Engineer: The surface this nanobody covers is a helix and a neighboring strand on Prp, a bacterial ribosomal processing cysteine protease.

The target sequence is: MIRVEITRGRIKVNGHAGAGAKGSDPVCAAVSTLAWTLIYGISEVIGIEVTILREAKGELEAVWKNDNSREELVLVETVCGSLREIAKKNPKRIIMNDECAS

The starting nanobody is: QVQLQESGGGLVQAGGSLRLSCAAAGRTESIFTMGWFRQAPGKEREFVGTMSKSGRLTYYADSVKGRFIISRDNAKNTVYLQMNSLKPEDTAVYYCAATERLRGFGPGDRYWGQGTQVTVSS

Predicted complex (target, then binder):
């Protein structure tokens, strides 16, 4: 079960997919890729400082100061939408908790 | 393709400070992340901290948070590790590392320096 929490200013992914074998779980790989896309976009493209709080086997948490910019909003909502679509296709694998489109 | 050279190690008293440097040479334009690892005698190499090329993405091991600070001078292709409030437990060979990936240090994507000894005495 992969748990994804995403809001403006934070992302946390906890995946213990008994498929926690890296590279052998396409669902985990897709979620991880989107999470790092968000982190890259915030830090390297938009230019907001990002702090990784945890990066370990099946764990990723990062925070940044939400600057209320349109760029940050667009990126967060884009990644949220993509994650939501993956979760719909994998309801037994992914639990998503987000406030992006609330 | 990338060579890393650490400097600045030495002997320091507990509670003291030390600053390490790591200069990158070669095809450095492909490097996204640089950072530091350390290896104490008889132990496995452990993560210390990393910083992206922009300086905006950072990550530190819990054991060094608040005491160690990574910084970069991209004009010199150099990363620094400022070590404050040093403890005997910080005694180790410190290795600079670089990767072409933004996330983490994966197998086969990592360049290593030769290491510099830091010894913290009481």
């Amino acid at each position: 079960m992969i748990r994804v929490e995403i809001t403006r200013g934070r992302i946390k992914v906890n995946g213990h997919a008994g498929a926690g074998a890296k590279g052998s779980d396409p669902v985990c790989a897709a979620v991880s890729t989107l999470a790092w896309t968000l982190i890259y976009g915030i830090s390297e493209v938009i230019g907001i400082e990002v702090t990784i709080l945890r990066e370990a086997k099946g764990e990723l948490e990062a925070v940044w100061k939400n600057d209320n910019s349109r760029e940050e909003l667009v990126l967060v909502e884009t990644v949220c939408g993509s994650l939501r679509e993956i979760a719909k296709k994998n309801p037994k694998r992914i639990i998503m908790n987000d406030e992006c489109a609330s | 393709q990338v060579q890393l050279q650490e400097s600045g190690g030495g002997l320091v008293q507990a509670g003291g400070s030390l600053r390490l440097s790591c200069a990158a040479a070669g095809r450095t334009e492909s490097i996204f992340t640089m950072g530091w690892f350390r290896q104490a005698p008889g132990k496995e190499r452990e993560f210390v901290g990393t910083m992206s090329k922009s300086g905006r993405l950072t990550y530190y091991a819990d054991s060094v948070k608040g005491r160690f600070i990574i910084s970069r001078d991209n004009a010199k292709n150099t990363v620094y590790l400022q070590m404050n409030s040093l403890k005997p437990e910080d005694t180790a060979v410190y290795y600079c590392a670089a990767t072409e990936r933004l996330r983490g240090f994966g197998p086969g994507d990592r360049y290593w320096g030769q290491g510099t000894q830091v010894t913290v005495s009481s």

How do they meet?

Analyst: Numbering runs sequentially along each chain, without an antibody scheme. The binder's CDR2 loop pairs with the target strand at V50 and I52 and hydrogen-bonds to E44 on the helix. CDR3 meets the helix at S32, W36 and Y40. All structures here are models, and the binding effects are estimates that no experiment has checked.

Engineer: The first step is T58F/Y59L. Binder T58 pairs its backbone with target V50 and I52, while Y59 lies against I52, R54 and E55 and hydrogen-bonds to E55's backbone. What happens?

Analyst: The pair is predicted to be severely damaging, so the start remains the running best. No reliable pose emerges. Losing the ring at 59 may matter, but the swaps aren't separated.

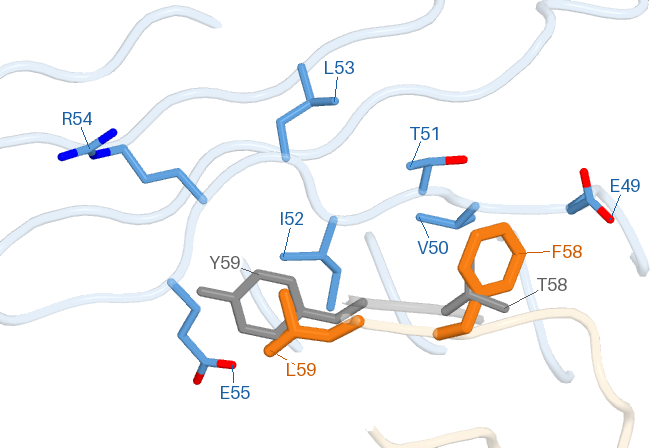
T58F/Y59L beside target E49 through E55, with old side chains gray, new ones orange and target residues blue. Only one of the repeated predictions is pictured each time, with dashes for its possible hydrogen bonds; only those that persist from model to model count as bonds in the text.

Engineer: What about E29D/T33L in CDR1, where neither original residue keeps contact with the target?

Analyst: That is predicted to be damaging and is dropped. L33 reaches target W36 and the pose shifts. Binder R101 and F105 gain helix contacts, but T58 loses its bond to target V50, L102 leaves Y40, and R103 releases S32. The gains may not repay those losses.

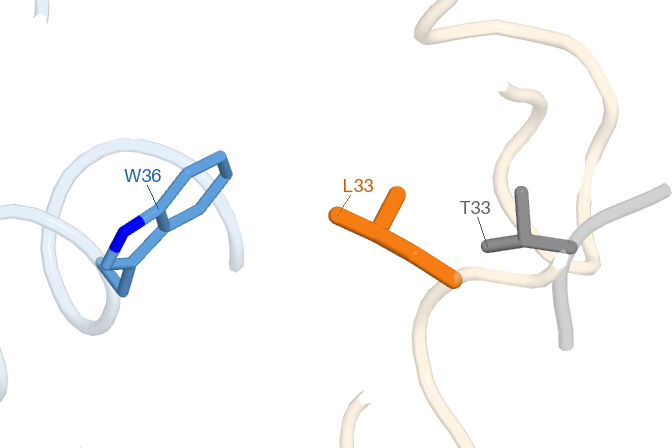
T33L with target W36.

Engineer: And Y59F/G104V? Y59 has its strand contacts and bond to target E55, while G104 in CDR3 has no lasting partner.

Analyst: This step is predicted to be advantageous and becomes the running best. F59 still covers target I52, R54 and E55, suggesting the hydroxyl is dispensable. V104 makes no steady contact, though binder F105 now meets E55 and R56 leaves target S43. Neither swap can take sole credit.

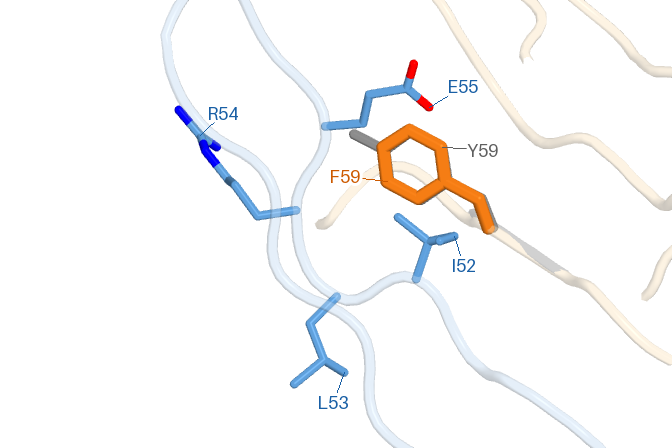
Y59F with target I52, L53, R54 and E55.

Engineer: T58L/L102A changes the strand-pairing threonine and a leucine that now rests on target W36, Y40 and E44. How does it fare?

Analyst: It is predicted to be tolerated, with essentially no change, and the running best stands. L58 preserves the backbone pairing and adds target E49, while A102 only grazes W36 and Y40. A gain might offset a loss.

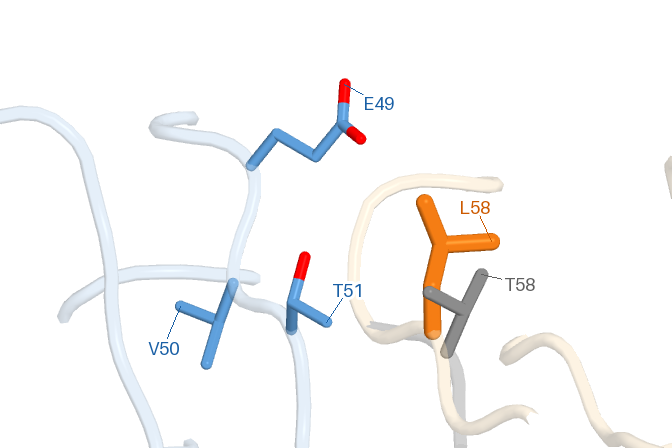
T58L with target E49, V50 and T51.

Engineer: In S54R/T58V, the serine hydrogen-bonds to target E44 and the threonine pairs with V50 and I52. What follows?

Analyst: The combination is predicted to be highly damaging and is discarded. The binder can't be placed with confidence. Arginine could complement E44's charge, but it may be too long for a site that suits serine.

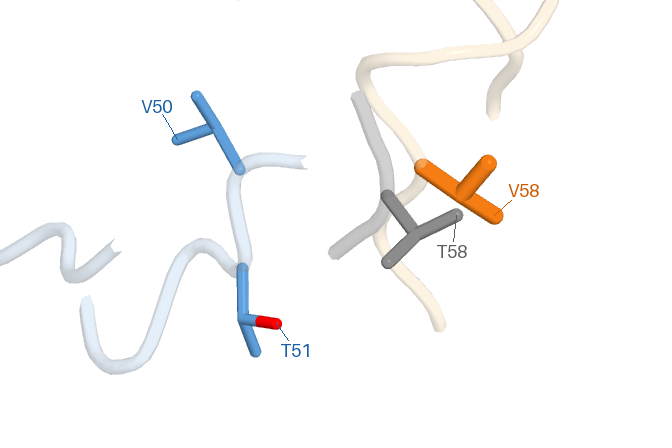
T58V with target V50 and T51.

Engineer: What of L57N/F59I? L57 sits against target I39, V50 and I52, and F59 against I52, R54 and E55.

Analyst: It is predicted to be severely damaging, so neither swap stays. There is no dependable pose to inspect, but polar asparagine plausibly suits that hydrophobic patch poorly, and isoleucine lacks the ring's flat face.

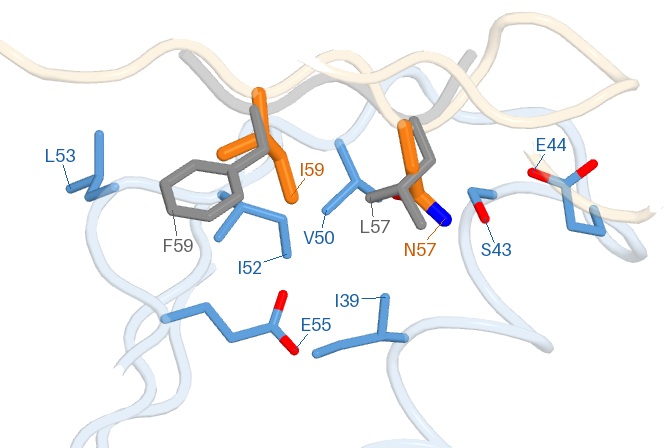
L57N/F59I laid onto the earlier pose, with target I39, V50, I52 and E55 among those drawn.

Engineer: Suppose F59R alone replaces that ring over target I52, R54 and E55?

Analyst: The swap is predicted to be strongly damaging and isn't kept. R59 touches I52 and forms a salt bridge with E55, but the R54 contact goes, and binder L102 loses target E44. A charge pair apparently can't replace broad aromatic packing here.

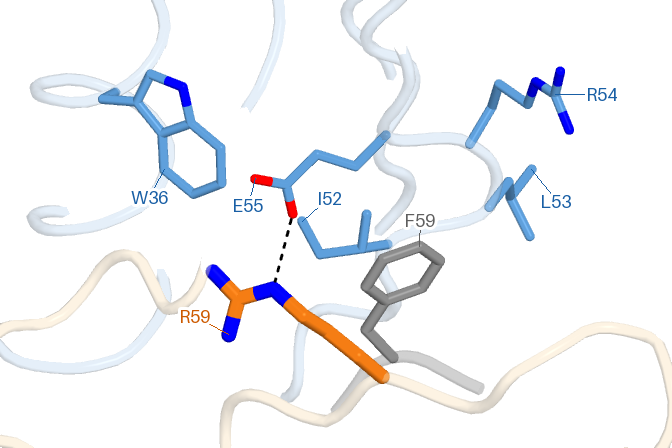
F59R with target W36 and I52 through E55.

Engineer: And S54K by itself, at the serine bonded to target E44?

Analyst: Lysine is predicted to be highly damaging, leaving the running best unchanged. As with arginine, no convincing pose results. Both cases suggest this position needs a short hydrogen-bond donor more than an opposite charge.

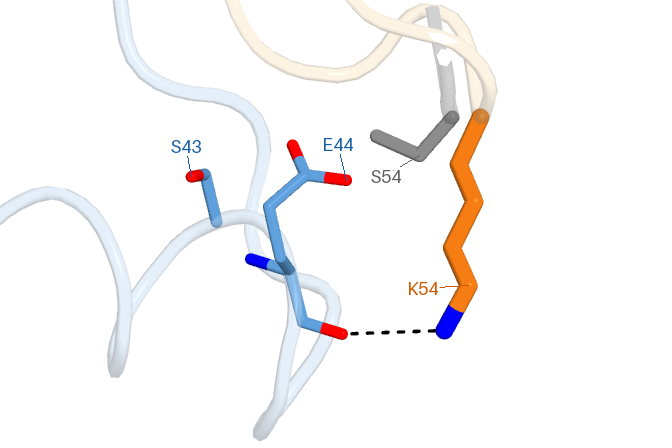
S54K with target S43 and E44.

Engineer: L102I reshapes the side chain lying on target W36, Y40 and E44. What does that do?

Analyst: Isoleucine is predicted to be advantageous and joins the running best. In this model it touches only Y40, so the contacts don't explain the gain. Branching nearer the backbone might steady the loop.

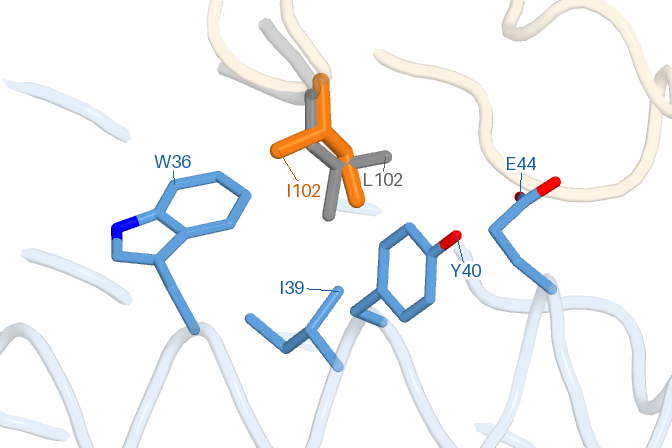
L102I with target W36, I39, Y40 and E44.

Engineer: How about F59Y/I102L, with F59 on target I52, R54 and E55, and I102 on Y40?

Analyst: Restoring those starting residues is predicted to be damaging, so F59 and I102 stay. Tyrosine regains its bond to target E55's backbone, and leucine regains W36 and E44. Those added contacts don't account for the result, though undoing the previous swap could.

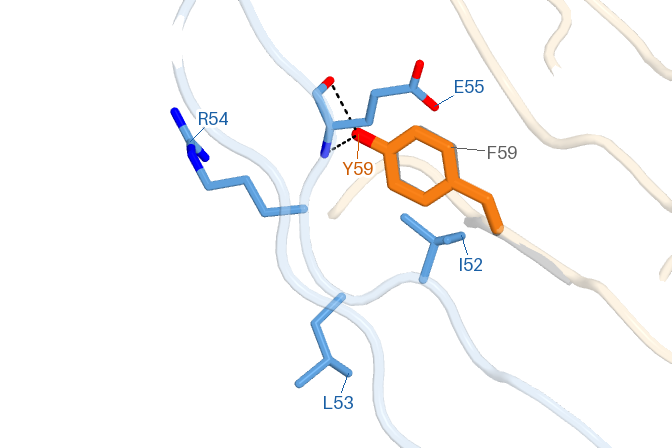
F59Y with target I52 through E55.

Engineer: L57T/F59Y alters the leucine on target I39, V50 and I52, and the ring on I52, R54 and E55. What is the prediction?

Analyst: Together they are predicted to be damaging and are set aside. T57 hydrogen-bonds to target S43 and E44 and retains I52, but leaves I39 and V50. Y59 adds target L53, and both it and binder F105 bond to E55. The new polar contacts probably don't make up for the lost hydrophobic packing, although tyrosine may contribute.

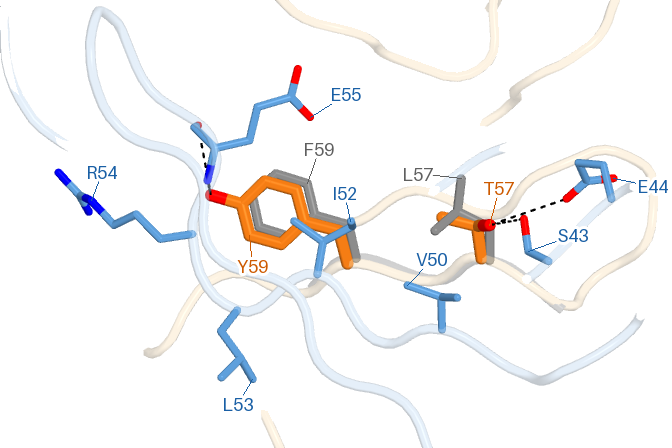
L57T/F59Y with target S43, E44, V50 and I52 through E55.

Engineer: What about L57N/R103Y? L57 covers that same hydrophobic patch, and R103 leans on target W36.

Analyst: This pair is predicted to be severely damaging and goes no further. Its pose is uncertain. Every variant with a polar residue at 57 fares worse, which points toward a hydrophobic requirement, but each carries a second swap.

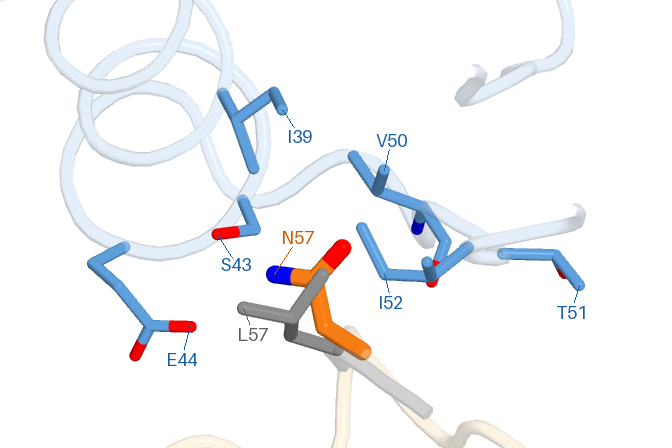
L57N laid onto the earlier pose, with target I39, S43, E44 and V50 through I52.

Engineer: P107G/R110F changes CDR3 residues that have no stable contact with the target. How does it compare?

Analyst: It is predicted to be advantageous, and both swaps enter the running best. Neither new residue holds a target contact, but binder F105 gains a backbone hydrogen bond to target E55. The loop may settle more favorably, through either swap or both.

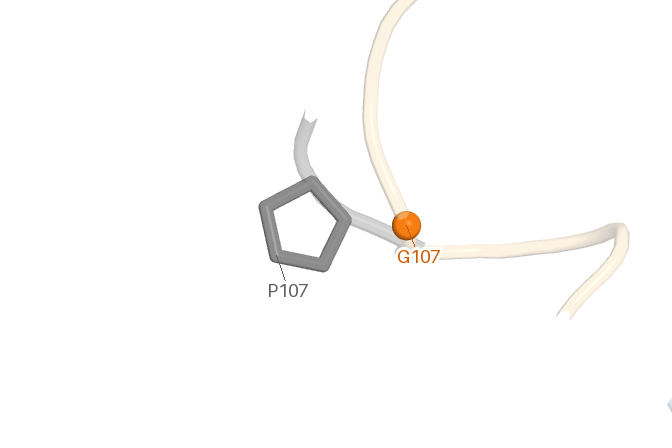
P107G, with no target residue near enough to draw.

Engineer: And D109Y, in the same loop and also without a steady target partner?

Analyst: That swap is predicted to be strongly damaging, so D109 remains. Y109 finds no partner either. Binder I102 loses a contact with target W36 that the running best has, and V104 and F105 lose their backbone bonds to E55. Aspartate probably supports the loop's shape.

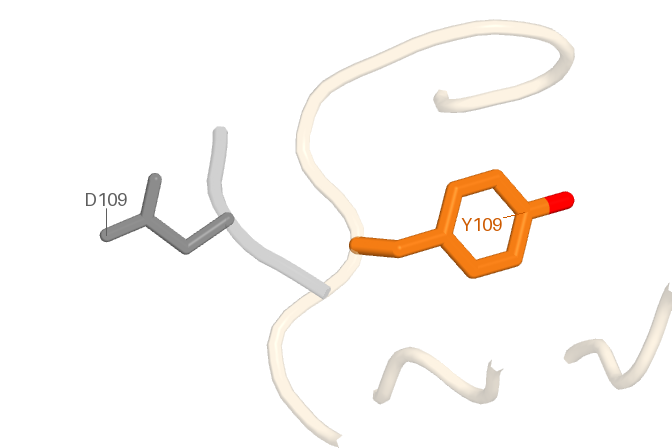
D109Y, with no target residue close enough to show.

Engineer: What happens with T33I/D109Y, where neither original residue consistently touches the target?

Analyst: The step is predicted to be highly damaging and isn't adopted. The new residues make no lasting contact, the same bonds to target E55 disappear, and binder R103 loses target S32. D109Y could be enough to explain it.

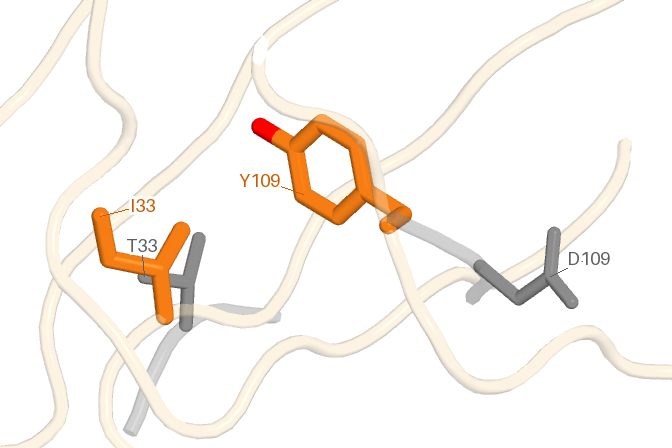
T33I/D109Y, with no target residue within drawing range.

Engineer: And E29D/T33I, at the CDR1 positions lacking steady target contacts?

Analyst: It is predicted to be severely damaging, and the running best holds. Neither replacement engages the target, yet binder F105 loses its backbone bond to E55. That hardly explains so large a drop. Extra bulk at 33 might disturb CDR3, but neither position is ever changed alone.

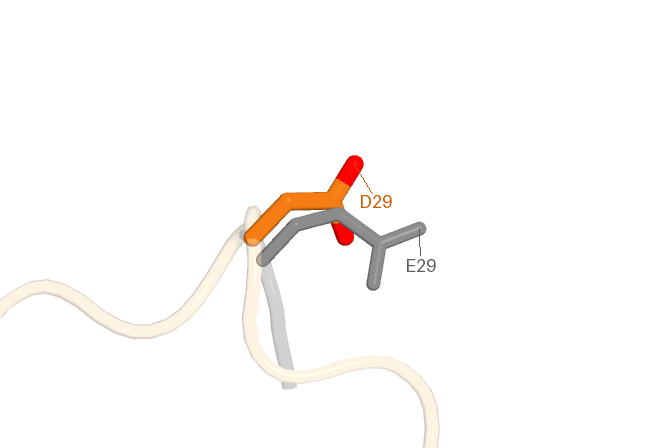
E29D, with no target residue near enough to appear.

Engineer: Which design comes out best overall?

Analyst: The one carrying Y59F/L102I/G104V/P107G/R110F. That set is predicted to be strongly advantageous over the start, with a confidently modeled interface.

Its sequence is: QVQLQESGGGLVQAGGSLRLSCAAAGRTESIFTMGWFRQAPGKEREFVGTMSKSGRLTFYADSVKGRFIISRDNAKNTVYLQMNSLKPEDTAVYYCAATERIRVFGGGDFYWGQGTQVTVSS

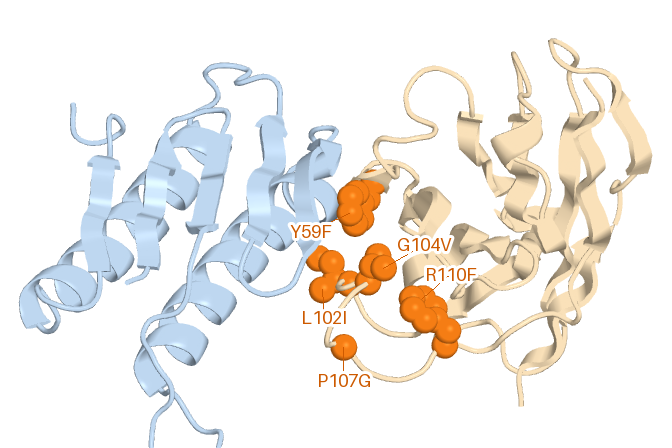
The final complex, with the target pale blue, the binder pale orange and side chains that differ from the start as orange spheres.

Engineer: What does this target want from a binder?

Analyst: The predictions favor backbone pairing from binder R56 and T58 to target V50 and I52, flanked by a hydrophobic leucine at 57 and an aromatic ring at 59. Small serines at 52 and 54 suit target E44. Along the helix, binder F32 meets Y40 and E44, branched I102 covers W36 and Y40, and R103 lies on W36 while bonding to S32. The backbones of binder V104 and F105 hold target E55, apparently helped by D109 and the G107/F110 pair.

They disfavor long positive side chains at 54, arginine at 59 and tyrosine at 109. Less certainly, since those swaps come in pairs, they also disfavor polar residues at 57 and bulkier ones at 33. An added hydrogen bond or salt bridge is not expected to pay when it costs packing on the strand.